# A nanobody against the strands of HypA

A methionine, with its long and pliable nonpolar side chain, lies on one strand of the hydrogenase maturation factor HypA from Bacillota. Valines and a proline lie close by in the sequence, and acidic residues are plentiful along the rest of the chain. A nanobody was mutated against this target, each candidate being built on the running best and compared with it. Every structure and outcome here came from computer prediction, and none from an assay.

Target sequence: MHEIGIVRAMAKTVTDYAEANGIDKVAEIVLDIGELSLVIPEYVEELYAPVVQGTFLEDTKLIINIVPGMAVCDNCDDVFNVVEHEGYCPNCGSFDKEVLSGQEFLIREIHVDEAEEGEEETEAAAEEKSEA

Starting nanobody: QVQLQESGGGLVQPGGSLRLSCAASGSTFEPYMMGWYRQVPGKERELVATIIEDGPPYFADSARGRFTISRGNAKNTVYLQMNNLKPEDTAVYYCWSILESDTSTRTWGQGTQVTVSS

Backbone model:
């Protein structure tokens, strides 16, 4: 089951980030899984606890957000959810489309316990505003 | 429920510019996608541009290179900057949004008229 390798890689990424930034405790991991990714969220949830048991992340909560698989129809411009309509445009029936979202698999955020020094818990989105 | 209000439409000469704004308000508030459709009477609506928080903007071919779209992430606003306007850009422009919690339901604004005089 390839989800276990994915969960292990995610756990390593968070652990390495925490070590690099002097974070003593990670309270939560917020993980985005796209509806059009090849990753099955239920398997990720099931595999998380065994993977992190006995590690730095043993007490870290995993929060999974399902990212909608959205597309625009190449024939009629309708914007629709691909999974809900089995890949066919609900307005015109075309299968031809451009995917706009839902292929993601990424760590959106990590949250640290507020009892720590407020070291930053930022992931990619927070980092782009580097100066302020 | 989300409410959308457009502004910035009007009459402009060919080659001119307009900036459309759309503000979303309501009890539930982080739209996953926001964007713009336009419609000429008697024709089907046409997607102009859309943007999501974590993705690049999408533009229809008719808009690419002339229009830009931007979104304030913590703010429920989307902007459409329209440059080098042509008579064929004349239409009612509708803001729309989709919530992450219910992607089968769309919220539409009331529309704002853009007229490019020939």
């Amino acid at each position: 089951m390839h989800e276990i390798g994915i969960v292990r890689a995610m756990a390593k990424t968070v652990t390495d980030y925490a070590e690099a930034n002097g974070i003593d405790k990670v309270a939560e991991i917020v993980l985005d899984i796209g509806e059009l990714s090849l990753v099955i969220p239920e398997y990720v949830e099931e595999l998380y606890a065994p993977v992190v048991q006995g590690t730095f992340l043993e007490d870290t909560k995993l929060i999974i957000n399902i990212v909608p698989g959205m597309a625009v129809c190449d024939n009629c411009d309708d914007v629709f959810n691909v999974v809900e309509h089995e890949g066919y445009c609900p307005n015109c029936g075309s299968f031809d489309k451009e995917v706009l979202s839902g292929q993601e698999f990424l760590i959106r955020e990590i949250h640290v316990d507020e009892a720590e020094e407020g070291e930053e818990e930022t992931e990619a989105a927070a980092e782009e505003k580097s100066e302020a | 429920q989300v409410q959308l209000q457009e502004s910035g439409g009007g009459l402009v000469q060919p080659g001119g510019s307009l900036r459309l704004s759309c503000a979303a308000s309501g009890s539930t508030f982080e739209p996953y996608m926001m964007g713009w459709y336009r419609q000429v009477p008697g024709k089907e609506r046409e997607l102009v541009a859309t943007i999501i928080e974590d993705g690049p903007p999408y533009f229809a071919d008719s808009a690419r290179g002339r229009f830009t779209i931007s979104r304030g992430n913590a703010k429920n606003t989307v902007y459409l900057q329209m440059n080098n306007l042509k008579p064929e850009d004349t239409a009612v422009y509708y803001c729309w949004s989709i919530l992450e919690s219910d992607t089968s339901t769309r919220t539409w604004g009331q529309g704002t008229q853009v007229t490019v005089s020939s």

Residues are numbered sequentially along each chain, without an antibody numbering scheme.

## The binder's CDR loops

The first candidate carried S104D in CDR3. Relative to the starting design, its predicted affinity was lowered. Neither molecule could be placed on HypA with confidence, so no contact explained the cost of the added negative charge.

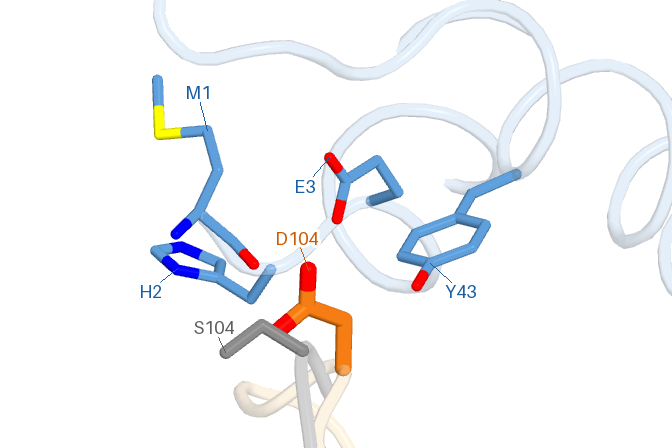
S104D near target M1, H2, E3 and Y43, with the old binder laid onto the new pose and, as in all close-ups, the old side chain gray, the new one orange and target residues blue. Here and below, any dashes link polar atoms that lie close in one sampled model; the text goes by what most predictions agree on, which may be fewer bonds.

On the next prediction, Y32F in CDR1 with E100R in CDR3 made binding weaker. The pair removed a hydroxyl and reversed a charge, but the binding geometry stayed uncertain and their effects could not be separated.

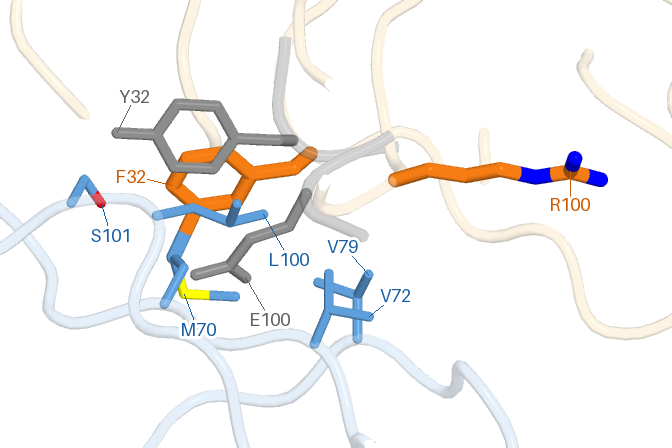
Y32F and E100R with target M70, V72, V79, L100 and S101, the old binder laid onto the new pose.

Computationally, the binder carrying Y32K, D54F and T103P, one mutation in each CDR, bound less favorably than the running best. It exchanged a ring for a cation, an acid for a ring and a threonine for a rigid proline, again without a dependable pose.

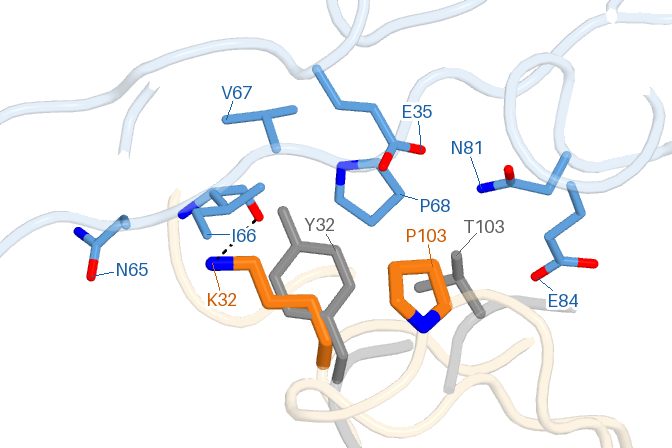
Y32K and T103P with target E35, N65, I66, V67, P68, N81 and E84, the old binder laid onto the new pose.

M33I, I52K and R106I together likely made a looser binder. They introduced branched side chains in CDR1 and CDR3 and a lysine in CDR2, but no reliable interface emerged to show which mattered.

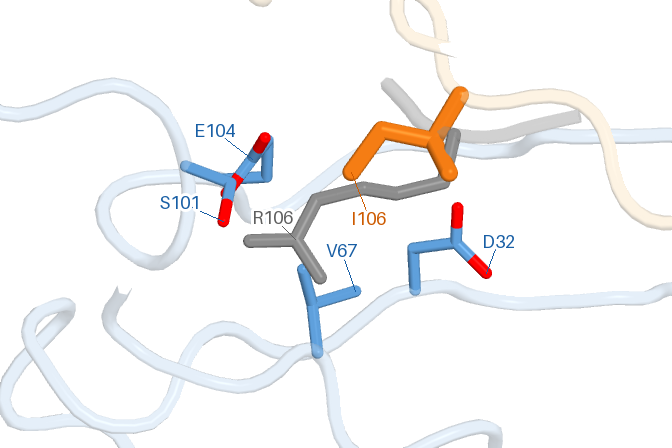
R106I with target D32, V67, S101 and E104, the old binder laid onto the new pose.

The combination of Y32F, M33I and S104G was predicted to reduce affinity. The glycine may have loosened CDR3, though the placement remained too doubtful to test that idea. The starting design was still the running best.

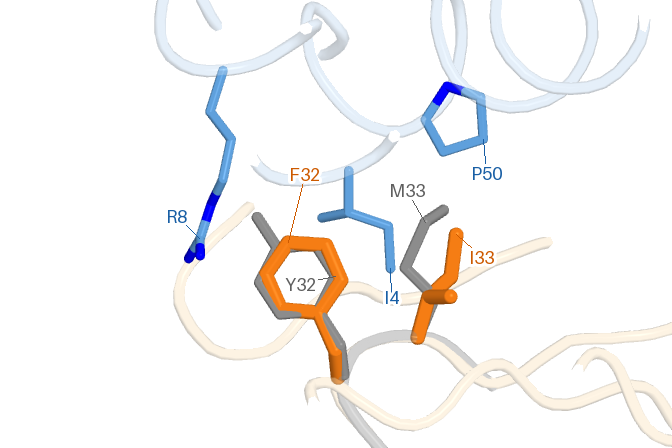
Y32F and M33I with target I4, R8 and P50, the old binder laid onto the new pose.

## The surface around target P68 and L100

The next candidate paired Y32F with Y58H in CDR2. Its modelled affinity was raised, and it became the running best. A well-defined pose appeared, with binder F32 against target V67 and P68 and binder H58 against target V72 and L100.

Phenylalanine suited a nonpolar patch, having no hydroxyl that needed a partner, while histidine offered a smaller ring than tyrosine. Y32F had already appeared in two losing combinations, so the gain may have required H58, but neither mutation was tested alone.

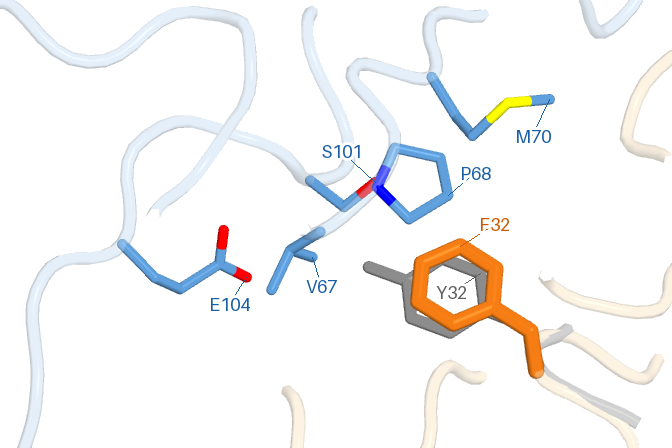
Y32F with target V67, P68, M70, S101 and E104.

By prediction, D54W in CDR2 with S104K in CDR3 made binding much weaker. Binder D54 had formed a salt bridge with target R108, and binder S104 had only grazed target E84. Tryptophan could not replace that ion pair, and lysine brought no rescue despite the nearby acid. The pose became unreliable, and either mutation could have been responsible.

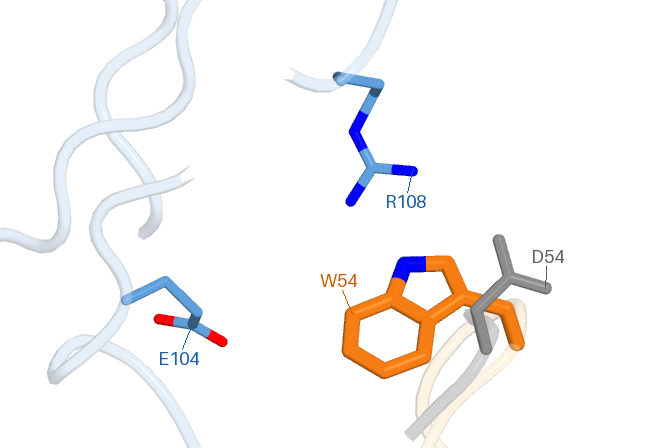
D54W with target E104 and R108, the variant laid onto the earlier pose.

In the model, the binder carrying E100L in CDR3 bound more favorably than the running best, and replaced it. Both the glutamate and the leucine rested on target P68. The partner was unchanged, so the gain probably came from covering proline's hydrocarbon ring with a nonpolar side chain, without the cost of shielding a carboxylate from water.

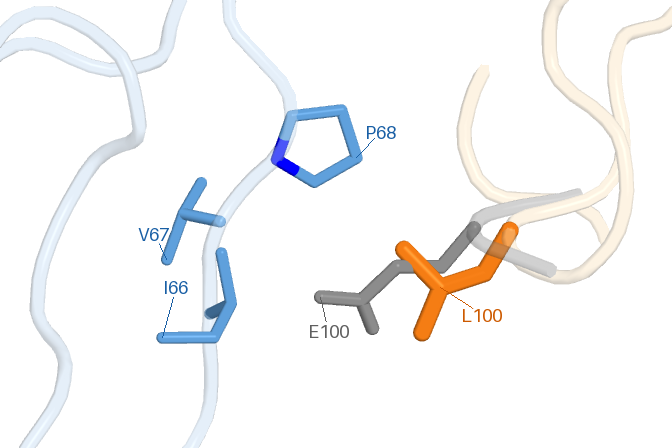
E100L with target I66, V67 and P68.

S104D, tried on this new background, likely made a far looser binder. The serine had lightly brushed target E84, and with aspartate there the complex no longer settled into a credible arrangement. Repulsion between the acids was a plausible cause in this setting.

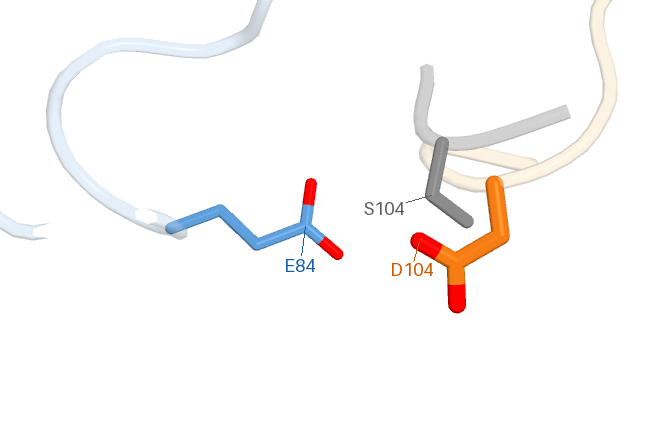
S104D with target E84, the variant laid onto the earlier pose.

S101D, also in CDR3, was predicted to reduce affinity sharply. Binder S101 had made no lasting contact, yet the pose dissolved on its replacement. The contacts did not explain this, although an altered loop shape or extra negative charge near an acidic target might have contributed.

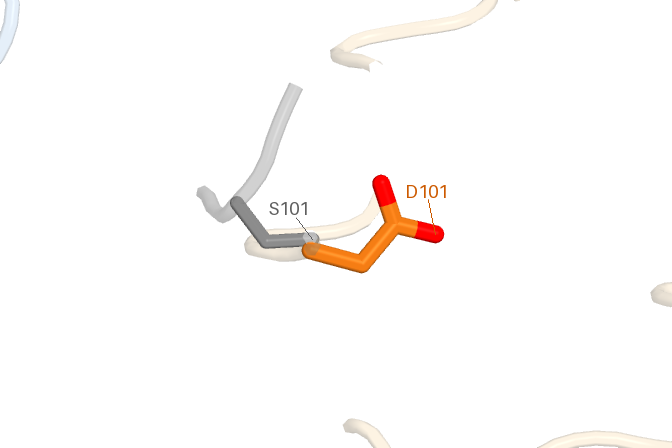
S101D laid onto the earlier pose, with no target residue close enough to draw.

The following candidate carried F32I alone. Its computed affinity fell far below that of the running best. Binder F32 had spanned target V67, P68 and M70, whereas the isoleucine variant had no trustworthy pose. Since both side chains are hydrophobic, the patch seemed to need the reach and flat face of the ring.

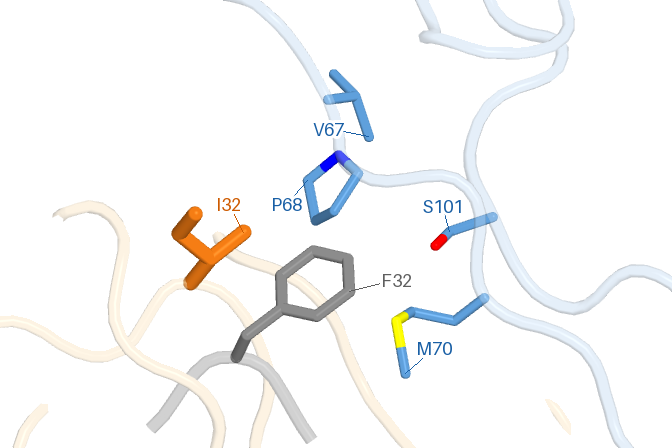
F32I with target V67, P68, M70 and S101.

## CDR2 and the target strands

On prediction, I52L, E53N and H58Y, all in CDR2, made binding much weaker. Binder I52 had just reached target L100 and S101, binder E53 had no regular partner, and binder H58 had lain on target V72 and L100. No firm pose survived. The larger tyrosine was the natural suspect because it replaced the most engaged residue, but it was not isolated.

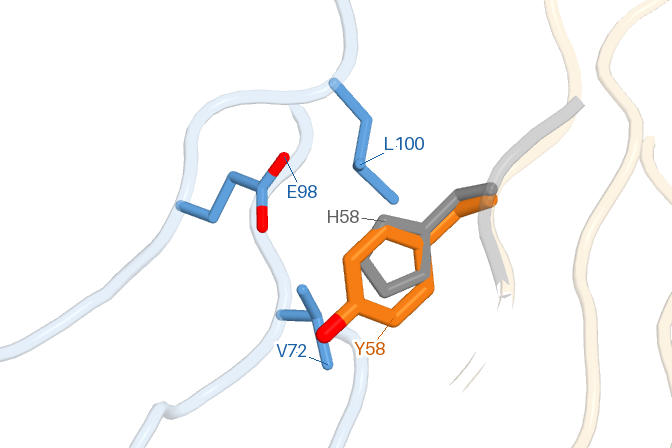
H58Y with target V72, E98 and L100, the variant laid onto the earlier pose.

Computationally, the binder carrying H58F with the CDR3 mutations W96L and S104F bound far less favorably. Besides replacing the histidine, it shrank a tryptophan that had leaned on target V79 and put a bulky ring beside target E84. The placement again became uncertain, and the blame could not be divided.

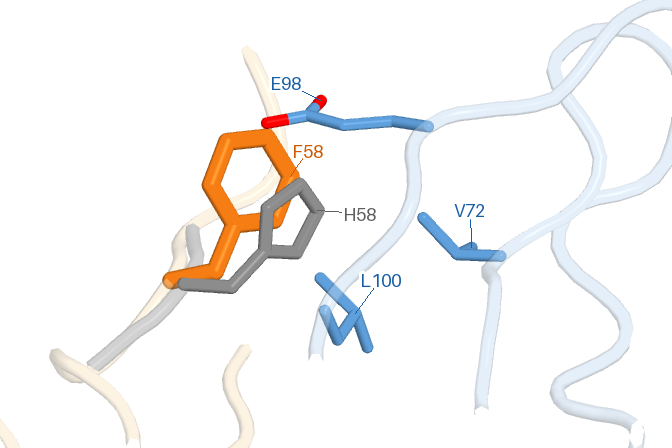
H58F with target V72, E98 and L100, the variant laid onto the earlier pose.

M33I in CDR1, with I52L and P56S in CDR2, likely made a tighter binder, and all three were carried forward. Binder M33 had touched target M70 and V79, while the shorter I33 kept only M70. Binder L52 still skimmed target L100 and S101, and position 56 stayed free of steady contact.

Elsewhere, binder H58 gained target E98, but the binder's Y37 lost its hydrogen bond to the target's V79 backbone and its D54 lost the salt bridge to target R108. Those polar links were evidently dispensable here. A subtle repacking may have outweighed them, though no single mutation could be credited.

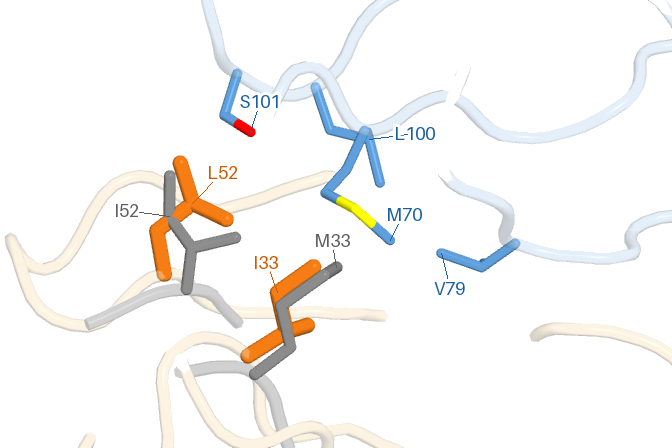
M33I and I52L with target M70, V79, L100 and S101.

## The margins of CDR1 and CDR3

P31I in CDR1 was predicted to leave affinity about the same, and it was not retained. Neither proline nor isoleucine engaged the target consistently, so the added hydrophobic bulk presumably had nothing to cover.

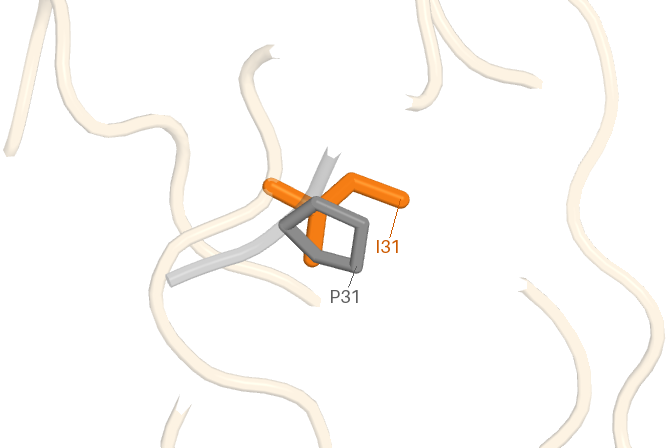
P31I, with no target residue close enough to draw.

Another candidate combined E53N, W96L and S104D. Its predicted affinity was raised, making it the running best. Binder N53, like the glutamate before it, had no steady partner, and binder L96 gave up the tryptophan's contact with target V79. Binder L52 now sat more firmly on target S101, while binder D104 formed a hydrogen bond to target H85 despite lying near the like charge of E84.

Each of these mutations had featured in a losing candidate, S104D twice on its own. Perhaps E53N offset the added charge, or the accumulated changes let the aspartate reach H85. Its value apparently depended on the surrounding design.

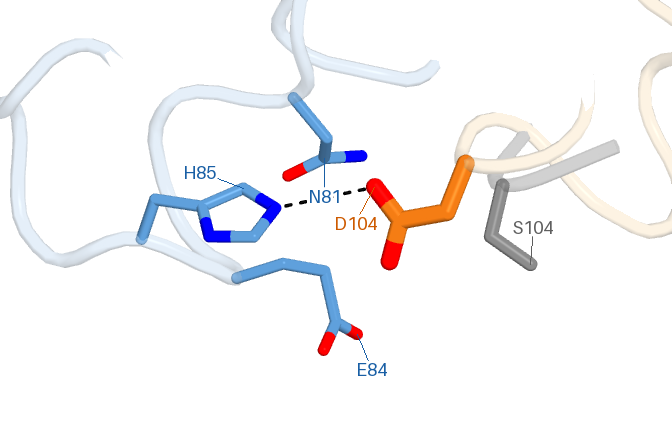
S104D with target N81, E84 and H85.

On prediction, F29S in CDR1, H58Y in CDR2 and L100S in CDR3 together made binding weaker. Position 29 had no stable contact before or after. Binder Y58 kept target E98 and L100 and added V72, showing that tyrosine could fit in this background.

Binder S100, however, lost the leucine's hold on target P68. Binder S101 moved onto that proline, while binder T103 lost its packing on target P68 and M70 and its hydrogen bond to N81. This suggested that leucine had helped anchor CDR3, although the three mutations were not separated.

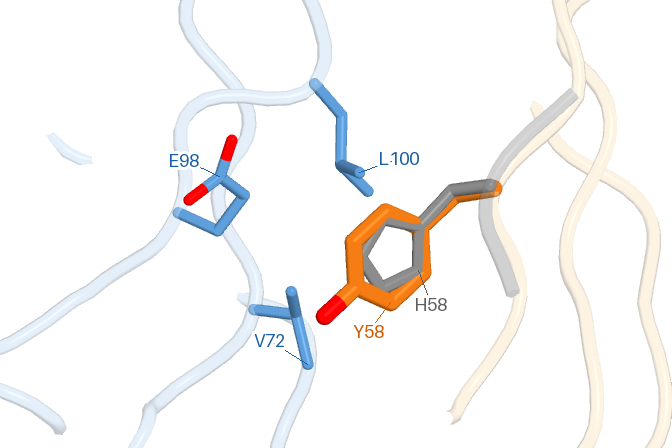
H58Y with target V72, E98 and L100.

## The whole interface

The best design overall carried Y32F, M33I, I52L, E53N, P56S, Y58H, W96L, E100L and S104D. It had a confidently modelled interface and was predicted to bind far better than the start.

Final nanobody: QVQLQESGGGLVQPGGSLRLSCAASGSTFEPFIMGWYRQVPGKERELVATILNDGSPHFADSARGRFTISRGNAKNTVYLQMNNLKPEDTAVYYCLSILLSDTDTRTWGQGTQVTVSS

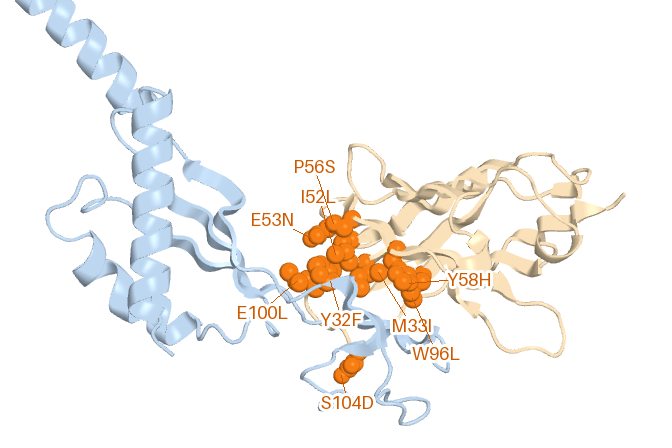
The final complex, with the target pale blue, the binder pale orange and side chains that differ from the start as orange spheres.

The predictions favored nonpolar cover for target V67, P68, M70 and V79. The clearest preferences were for phenylalanine over isoleucine at binder position 32 and leucine over glutamate at 100, with binder I33 and I98 completing the cover of M70. In CDR2, H58 lay against target E98 and L100, and L52 against target S101. Binder framework residues Y37 and L47 held target D77, with L47 also reaching V72.

Polar partners completed the modelled interface: binder R106 paired with target D78 and the V79 backbone, T103 with target N81, and D104 with target H85. The predictions argued against giving up the ring at binder position 32, placing an acid at 100 or 101, or adding one at 104 without accompanying changes. They also counselled caution with larger rings at 58, which appeared only in weaker candidates once histidine was in place.